Client: The target is a hemerythrin domain-containing protein from Streptosporangiaceae: MAKVVQEGDVIDVIVEQHKRIRQLFSEVTHGRGKARAKAFAELAHLLTVHEEAEEKVVHPVTRGVARGVAEARVHEEDEAKKLLGRLVEMGPDAEGFEEMFSLLKHDVDTHATNEQREEFPKLREHCDEDRLRAMAEEFRGVQALKGGQRSR

The starting design is a 71-residue minibinder: MTREELDREMEELEKLAESGNEEEWLRAFVKLYDEAKASGIPERQFFRASPPARRALREARRRRRRRRRRR

Co-folded model of the target and the binder:
Amino acid sequence: MAKVVQEGDVIDVIVEQHKRIRQLFSEVTHGRGKARAKAFAELAHLLTVHEEAEEKVVHPVTRGVARGVAEARVHEEDEAKKLLGRLVEMGPDAEGFEEMFSLLKHDVDTHATNEQREEFPKLREHCDEDRLRAMAEEFRGVQALKGGQRSR
Amino acid sequence: MTREELDREMEELEKLAESGNEEEWLRAFVKLYDEAKASGIPERQFFRASPPARRALREARRRRRRRRRRR
Repeated sequence: MAKVVQEGDVIDVIVEQHKRIRQLFSEVTHGRGKARAKAFAELAHLLTVHEEAEEKVVHPVTRGVARGVAEARVHEEDEAKKLLGRLVEMGPDAEGFEEMFSLLKHDVDTHATNEQREEFPKLREHCDEDRLRAMAEEFRGVQALKGGQRSR
Repeated sequence: MTREELDREMEELEKLAESGNEEEWLRAFVKLYDEAKASGIPERQFFRASPPARRALREARRRRRRRRRRR
């Protein structure tokens, strides 16, 4: 049976991307050479567009109903961006990469858990299905428009 | 920060691997990296000083893995 990515509500989209992010972490951890570098480049890109879309579409909605929950998520993302930046500057073959990458993995896993445990229940409590589906379209739109190709 | 200060901080990381948890070590390592960089220490010099501290972390990981296997 072929796996079908369901483009349901925004929570479904984010959870599917969390799964892909975990897969890419594994590919970097267990890969070497060119394959590892390619997996790391894919991971860095996905993390960047994933967090940008969360910050533009999701966390503002959460902020309206649970400000502390939203602010904690944005803080986690800001710290992850800094660590990712160090790793991109170093490159995946540099000495020390594994240690810093291990911390990024830990922080991203914790962040995803915090979203699922603390943020997503708030979204479901305060957003109906139609709004969550609209947010999914906005989320995908932000990711597709990276670099401002369709900004108006 | 001087080269001698970097070496002392790396010794502290080595000790931290023995007494702290992995997350604590990793955050301290990244903090030290940032401090060294801000002080103008080249990346090569930072990582050249790091093997004893990184080895200590790997050893601590092995001890935790052995305990989880419950022998």

How does it sit?

Consultant: Every structure here is predicted, and every outcome comes from a model's scoring of the interface, unconfirmed by experiment. The binder's second helix lays Trp25, Leu26, Phe29, Val30 and Tyr33 across a helical target surface that includes Leu83, Glu99, Met100 and Leu103. Binder Arg27, Asp34 and Lys37 form salt bridges with target Asp107, Arg86 and Glu89, respectively. The third helix adds Phe47, Arg54 and Arg61.

Client: What does the binder mutation Tyr33Phe do?

Consultant: Tyr33Phe is inferior by the score, so the starting design remains the template, the best design so far. Either ring rests against target Arg86 and Met100. The hydroxyl seems to matter, but the contacts don't show why.

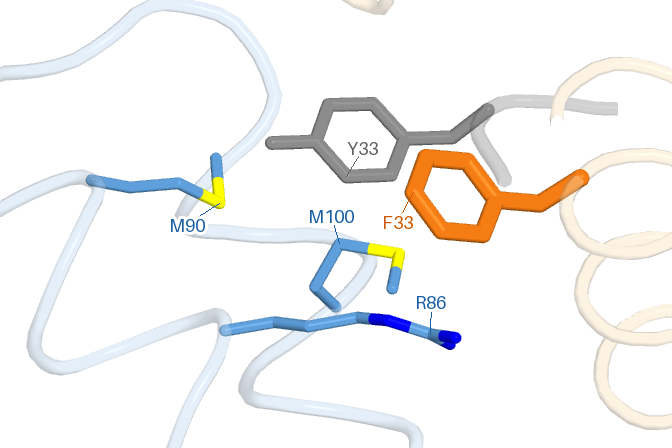
Tyr33Phe near target Arg86, Met90 and Met100, with the old side chain gray, the new one orange and target residues blue. The close-ups each come from a single predicted structure, whose polar contacts are dashed; a bond that most other predictions lack is treated as absent in the text.

Client: And Phe29Gln/Phe47Ile?

Consultant: That pair is predicted to impair binding greatly. In the template, Phe29 lies against target Glu99 and Met100, and Phe47 against Met90, Glu95 and Gly96. The variant cannot be placed reliably. Lost aromatic packing is a plausible cause, though neither mutation is isolated.

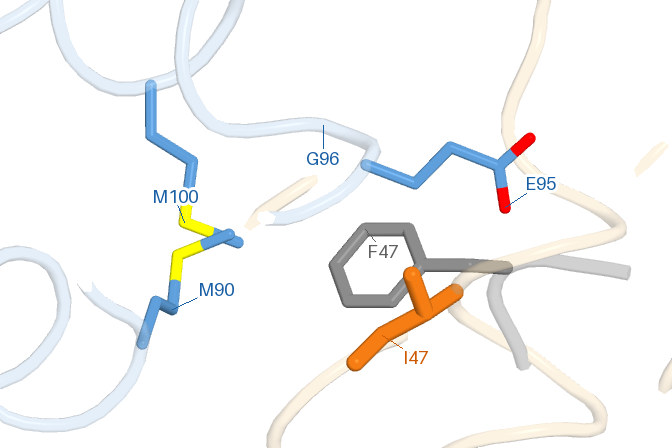
Phe47Ile overlaid on the template's pose, near target Met90, Glu95, Gly96 and Met100.

Client: What about Glu23Ile?

Consultant: Glu23Ile is far superior by the score and becomes the template. The glutamate touches target His106 but sits close to the equally negative Asp107. Isoleucine keeps the histidine contact without the charge, so the gain probably comes from relieving repulsion.

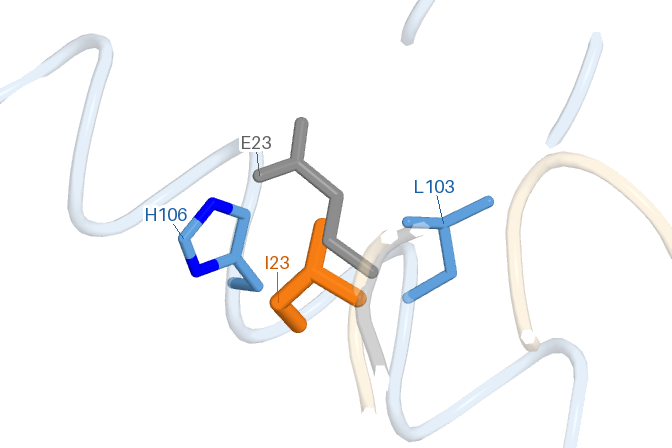
Glu23Ile beside target Leu103 and His106.

Client: How does Asp34Glu/Arg54Leu fare?

Consultant: By the score it is inferior, and the template stands. Asp34's salt bridge to target Arg86 dwindles to a glancing contact with the longer glutamate. Leu54 still touches target Glu99 but lacks arginine's bridges to Glu95 and Glu99, and packing along the second helix shifts. Either loss of charge pairing could be responsible.

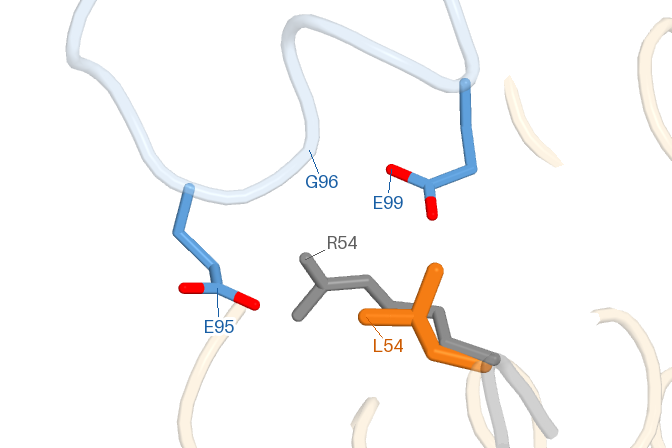
Arg54Leu beside target Glu95, Gly96 and Glu99.

Client: And Arg54Tyr/Arg58Ala?

Consultant: This step is predicted to impair binding. Tyr54 leans on target Glu99 without either salt bridge, while Ala58 gives up a faint contact with that glutamate. Removing two positive charges beside an acidic patch is the likely cost.

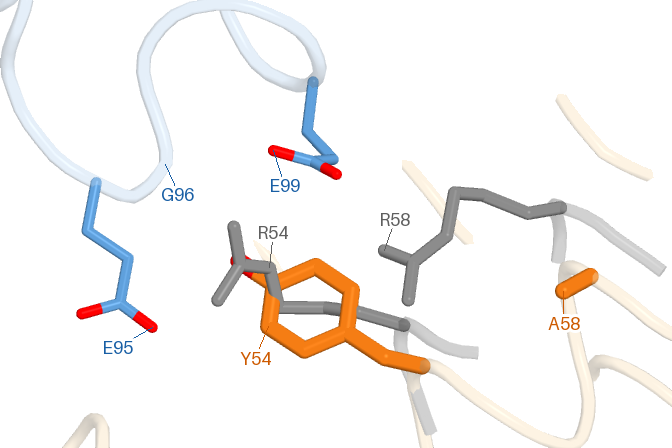
Arg54Tyr/Arg58Ala with target Glu95, Gly96 and Glu99.

Client: What happens with Arg27Ser/Phe47Trp?

Consultant: It is far inferior by the score, with no dependable placement on the target. Serine cannot reproduce Arg27's bridge to target Asp107 and may not reach Leu103, while tryptophan might crowd the target loop at Glu95 and Gly96. Both explanations are inferences from the template.

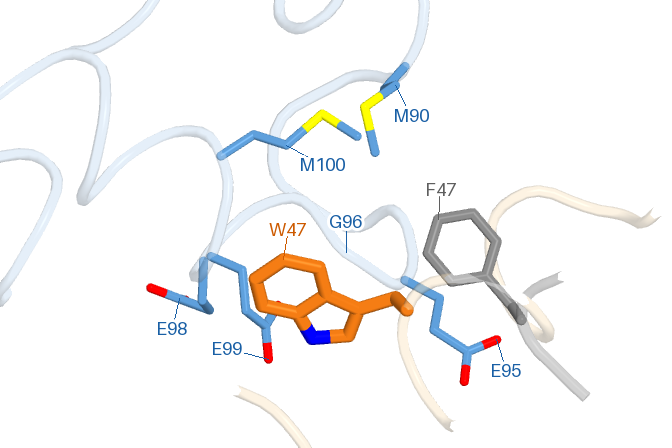
Phe47Trp overlaid on the template's pose, near target Met90, Glu95, Gly96 and Glu99.

Client: And Phe47Leu alone?

Consultant: Phe47Leu is about level by the score and is not kept. The ring's packing against target Glu95 and Gly96 gives way to light touches on Met90, Ala94 and Glu95, with gains and losses elsewhere. An aromatic ring appears dispensable here.

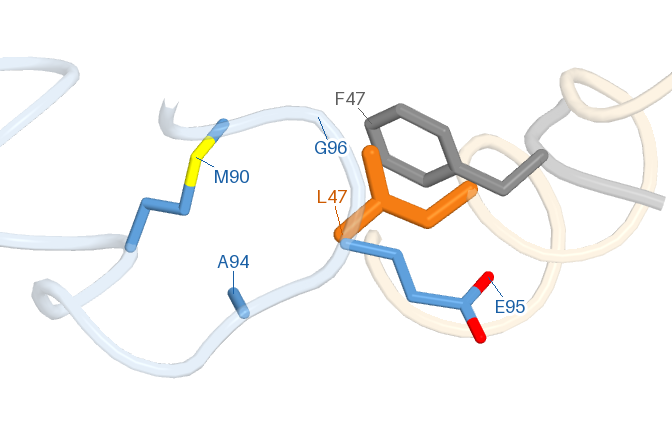
Phe47Leu beside target Met90, Ala94, Glu95 and Gly96.

Client: What does Leu26Met/Phe47Ala do?

Consultant: Predicted binding is essentially unchanged, and the template stays. Met26 holds target Ser102 and Leu103 but loses Glu99, and Ala47 retains only Glu95. Binder Phe29 picks up target Gly96 and Met100, which may compensate.

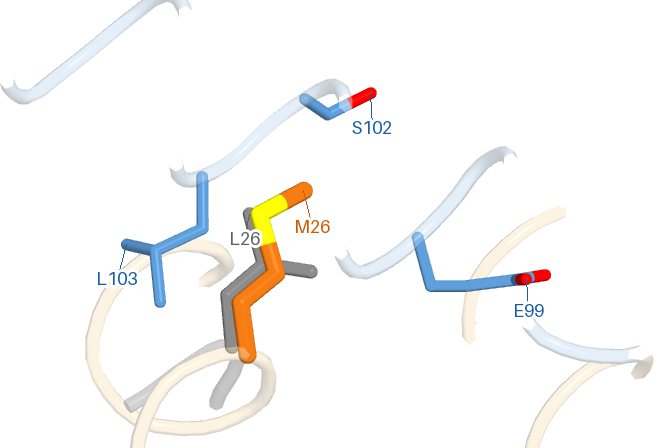
Leu26Met beside target Glu99, Ser102 and Leu103.

Client: How about Arg27Asn/Arg61Thr?

Consultant: The pair is predicted to impair binding severely, and no trustworthy pose emerges. It removes the arginines that bridge to target Asp107 and hydrogen-bond to Ser102. Both steps that replace Arg27 fare badly, which casts suspicion on that loss without isolating it.

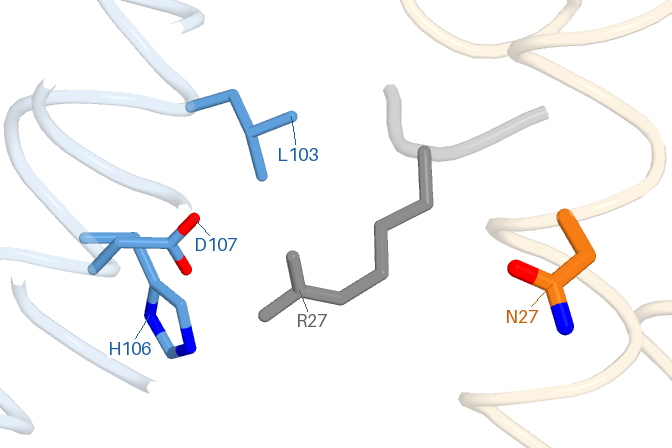
Arg27Asn overlaid on the template's pose, near target Leu103, His106 and Asp107.

Client: And Arg61Glu?

Consultant: Arg61Glu scores about the same and is not adopted. The hydrogen bond to target Ser102 disappears, and glutamate finds no lasting partner. That bond therefore seems to count for little, pointing further toward Arg27 in the previous step.

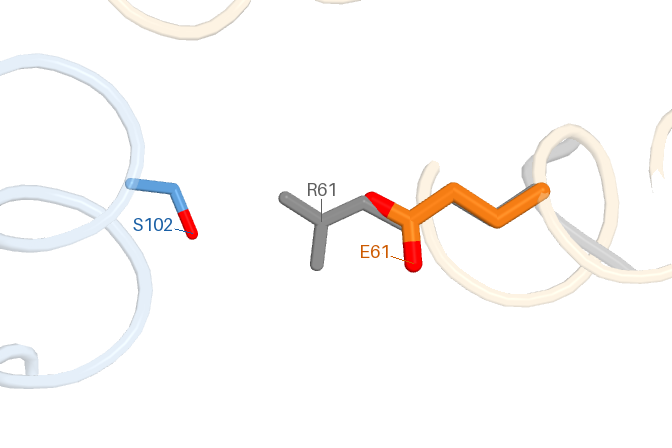
Arg61Glu near target Ser102.

Client: What does Arg54Tyr do by itself?

Consultant: Alone, it is inferior by the score. Tyrosine touches target Glu99, but the bridges to Glu95 and Glu99 go, and binder Trp25 and Phe29 lose Glu99 too. Since Arg58 is intact, replacing Arg54 is enough to do harm, probably through the missing charge.

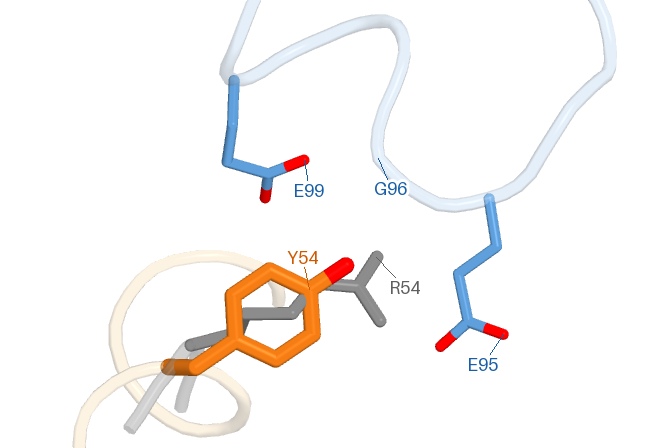
Arg54Tyr beside target Glu95, Gly96 and Glu99.

Client: And Arg58Lys?

Consultant: The score hardly moves, so the template keeps arginine. Arg58 only grazes target Glu99, and lysine preserves the charge while making no consistent contact, so there seems little to lose.

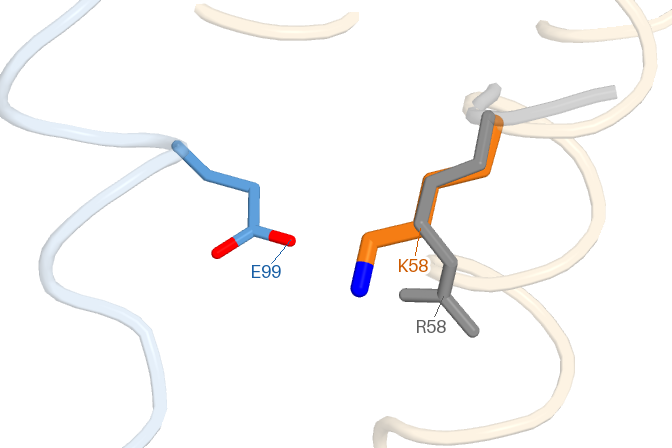
Arg58Lys near target Glu99.

Client: How does Leu26Met/Val30Arg compare?

Consultant: It is far inferior by the score. Val30 nestles against target Leu83 and Leu103, whereas arginine leaves Leu83 and forms salt bridges with Glu79 and Asp107. Met26 again loses target Glu99, and binder Arg27 slips off Leu103. Because Met26 is tolerated in another pairing, the likelier culprit is a long, charged side chain at a hydrophobic spot, despite its new bridges.

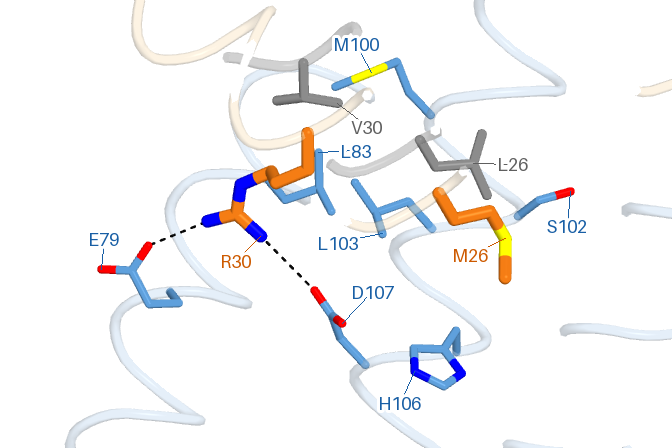
Leu26Met/Val30Arg among target Glu79, Leu83, Ser102, Leu103 and Asp107.

Client: What about Leu26Gln/Tyr33Leu?

Consultant: Together they are predicted to impair binding. Gln26 keeps target Ser102 and Leu103 but drops Glu99, while Leu33 still meets Arg86 and Met100. A polar amide may suit target Leu103 poorly, and the Tyr33Phe result suggests that losing tyrosine also costs something.

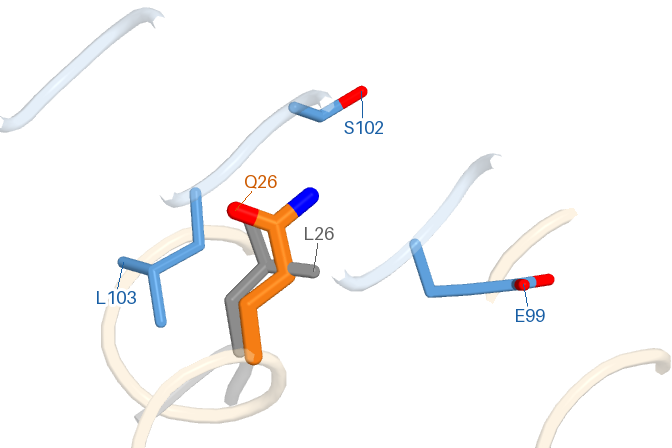
Leu26Gln beside target Glu99, Ser102 and Leu103.

Client: And Asp34Ser?

Consultant: Asp34Ser is inferior by the score. The salt bridge to target Arg86 becomes a hydrogen bond, with no other contact changing. A neutral hydroxyl apparently cannot stand in for the negative charge.

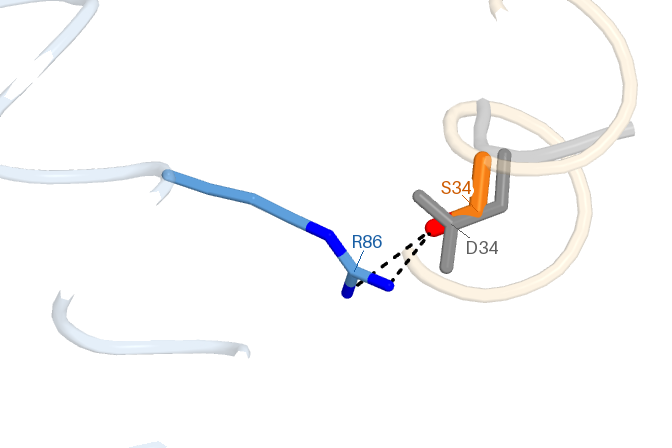
Asp34Ser beside target Arg86.

Client: What comes of Leu26Arg/Tyr33Pro?

Consultant: This step is predicted to impair binding sharply, leaving the pose uncertain. Arginine brings charge where Leu26 meets target Leu103. Proline removes the ring that covers target Arg86 and Met100 and may distort the binder's second helix. Either could be decisive.

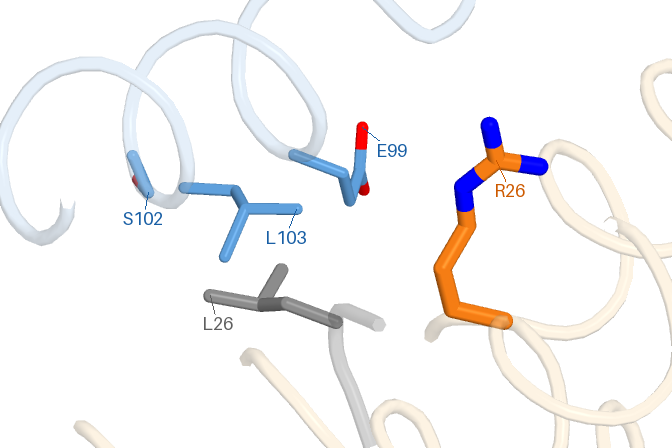
Leu26Arg overlaid on the template's pose, near target Glu99, Ser102 and Leu103.

Client: And Phe47Gln/Leu57Tyr?

Consultant: The pair is superior by the score and joins Glu23Ile in the template. Gln47 keeps target Glu95 but releases Gly96, which binder Phe29 now touches. Tyr57 reaches target Glu99, where leucine has no stable contact, and binder Tyr33 gains Met90. The wider coverage may explain the gain, though neither mutation can take sole credit.

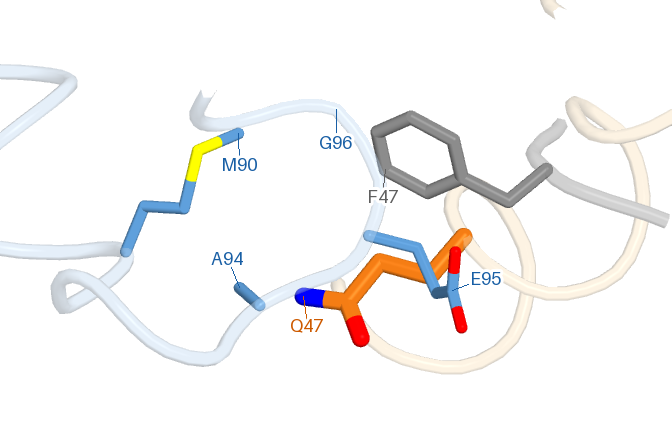
Phe47Gln beside target Met90, Ala94, Glu95 and Gly96.

Client: How about Arg3Leu/Pro51Arg?

Consultant: It is predicted to improve binding, and both mutations enter the template. Position 3, on the first helix, has no regular target contact either way. Pro51 has none either, but Arg51 forms a salt bridge with target Glu95. Meanwhile binder Phe29 gains Met100, and Arg54 loses its bridge to Glu99. The new bridge is the likelier contributor, although it is not tested alone.

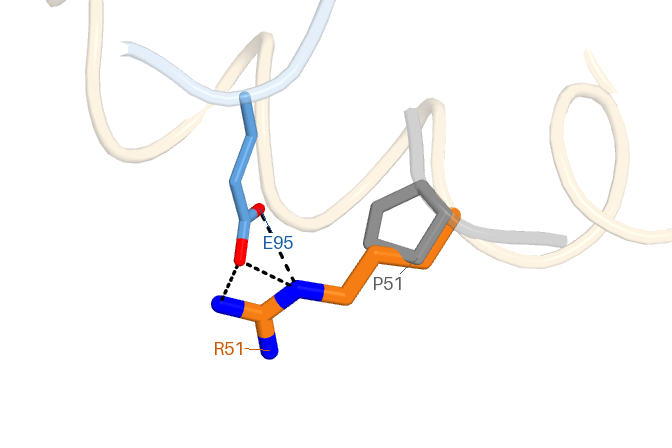
Pro51Arg beside target Glu95.

Client: And Val30Trp/Gln47Asn?

Consultant: By the score it is far inferior, so the template stands. The variant has no reliable pose. In the template, Val30 fits among target Leu83, Arg86, Met100 and Leu103, where tryptophan is probably too bulky. The shorter Asn47 might also lose target Glu95.

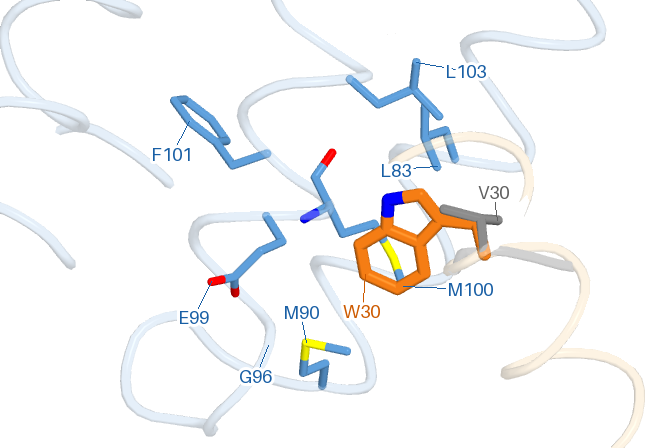
Val30Trp overlaid on the template's pose, near target Leu83, Met90, Met100 and Leu103.

Client: Which design is best overall?

Consultant: The one carrying Arg3Leu/Glu23Ile/Phe47Gln/Pro51Arg/Leu57Tyr, which is far superior to the start by the score and has a confidently predicted interface: MTLEELDREMEELEKLAESGNEIEWLRAFVKLYDEAKASGIPERQFQRASRPARRAYREARRRRRRRRRRR

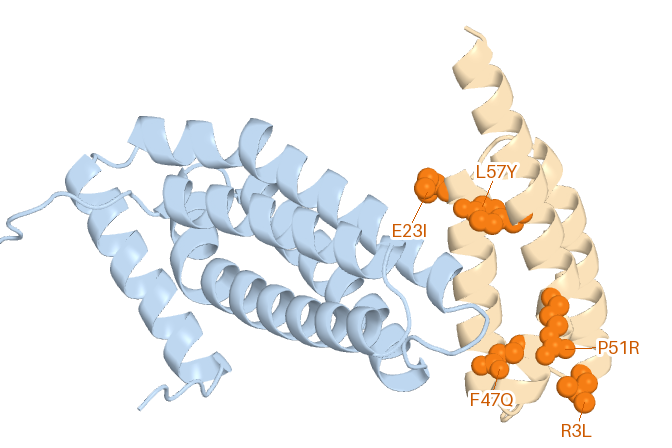
The whole final complex, with the target pale blue, the binder pale orange and side chains that differ from the start as orange spheres.

Client: So what does this target want from a binder?

Consultant: The predictions favor a hydrophobic helix face bordered by complementary charges. At its center, binder Leu26, Phe29, a compact Val30 and Tyr33 cover target Leu83, Met90, Met100 and Leu103, with tyrosine preferred to phenylalanine at 33. Position 23 does much better with isoleucine than with glutamate beside target His106 and Asp107.

Around that center, they favor binder Asp34 opposite target Arg86, and Arg54 facing the acidic patch of Glu95 and Glu99. Paired mutations also support binder Arg27 against Asp107, Arg51 against Glu95 and Tyr57 against Glu99. Binder Trp25 and Lys37 make contacts but are untested. Position 61 tolerates charge reversal, and 47 accepts several smaller side chains. Lysine is tolerated at 58 in an earlier template, though Arg58 bridges to target Glu99 in the final design.

The predictions argue against removing the charge at 34 or 54. Less certainly, since these changes come in pairs, they disfavor replacing Arg27, putting bulk or charge at 30, polar residues at 26 or 29, and proline at 33.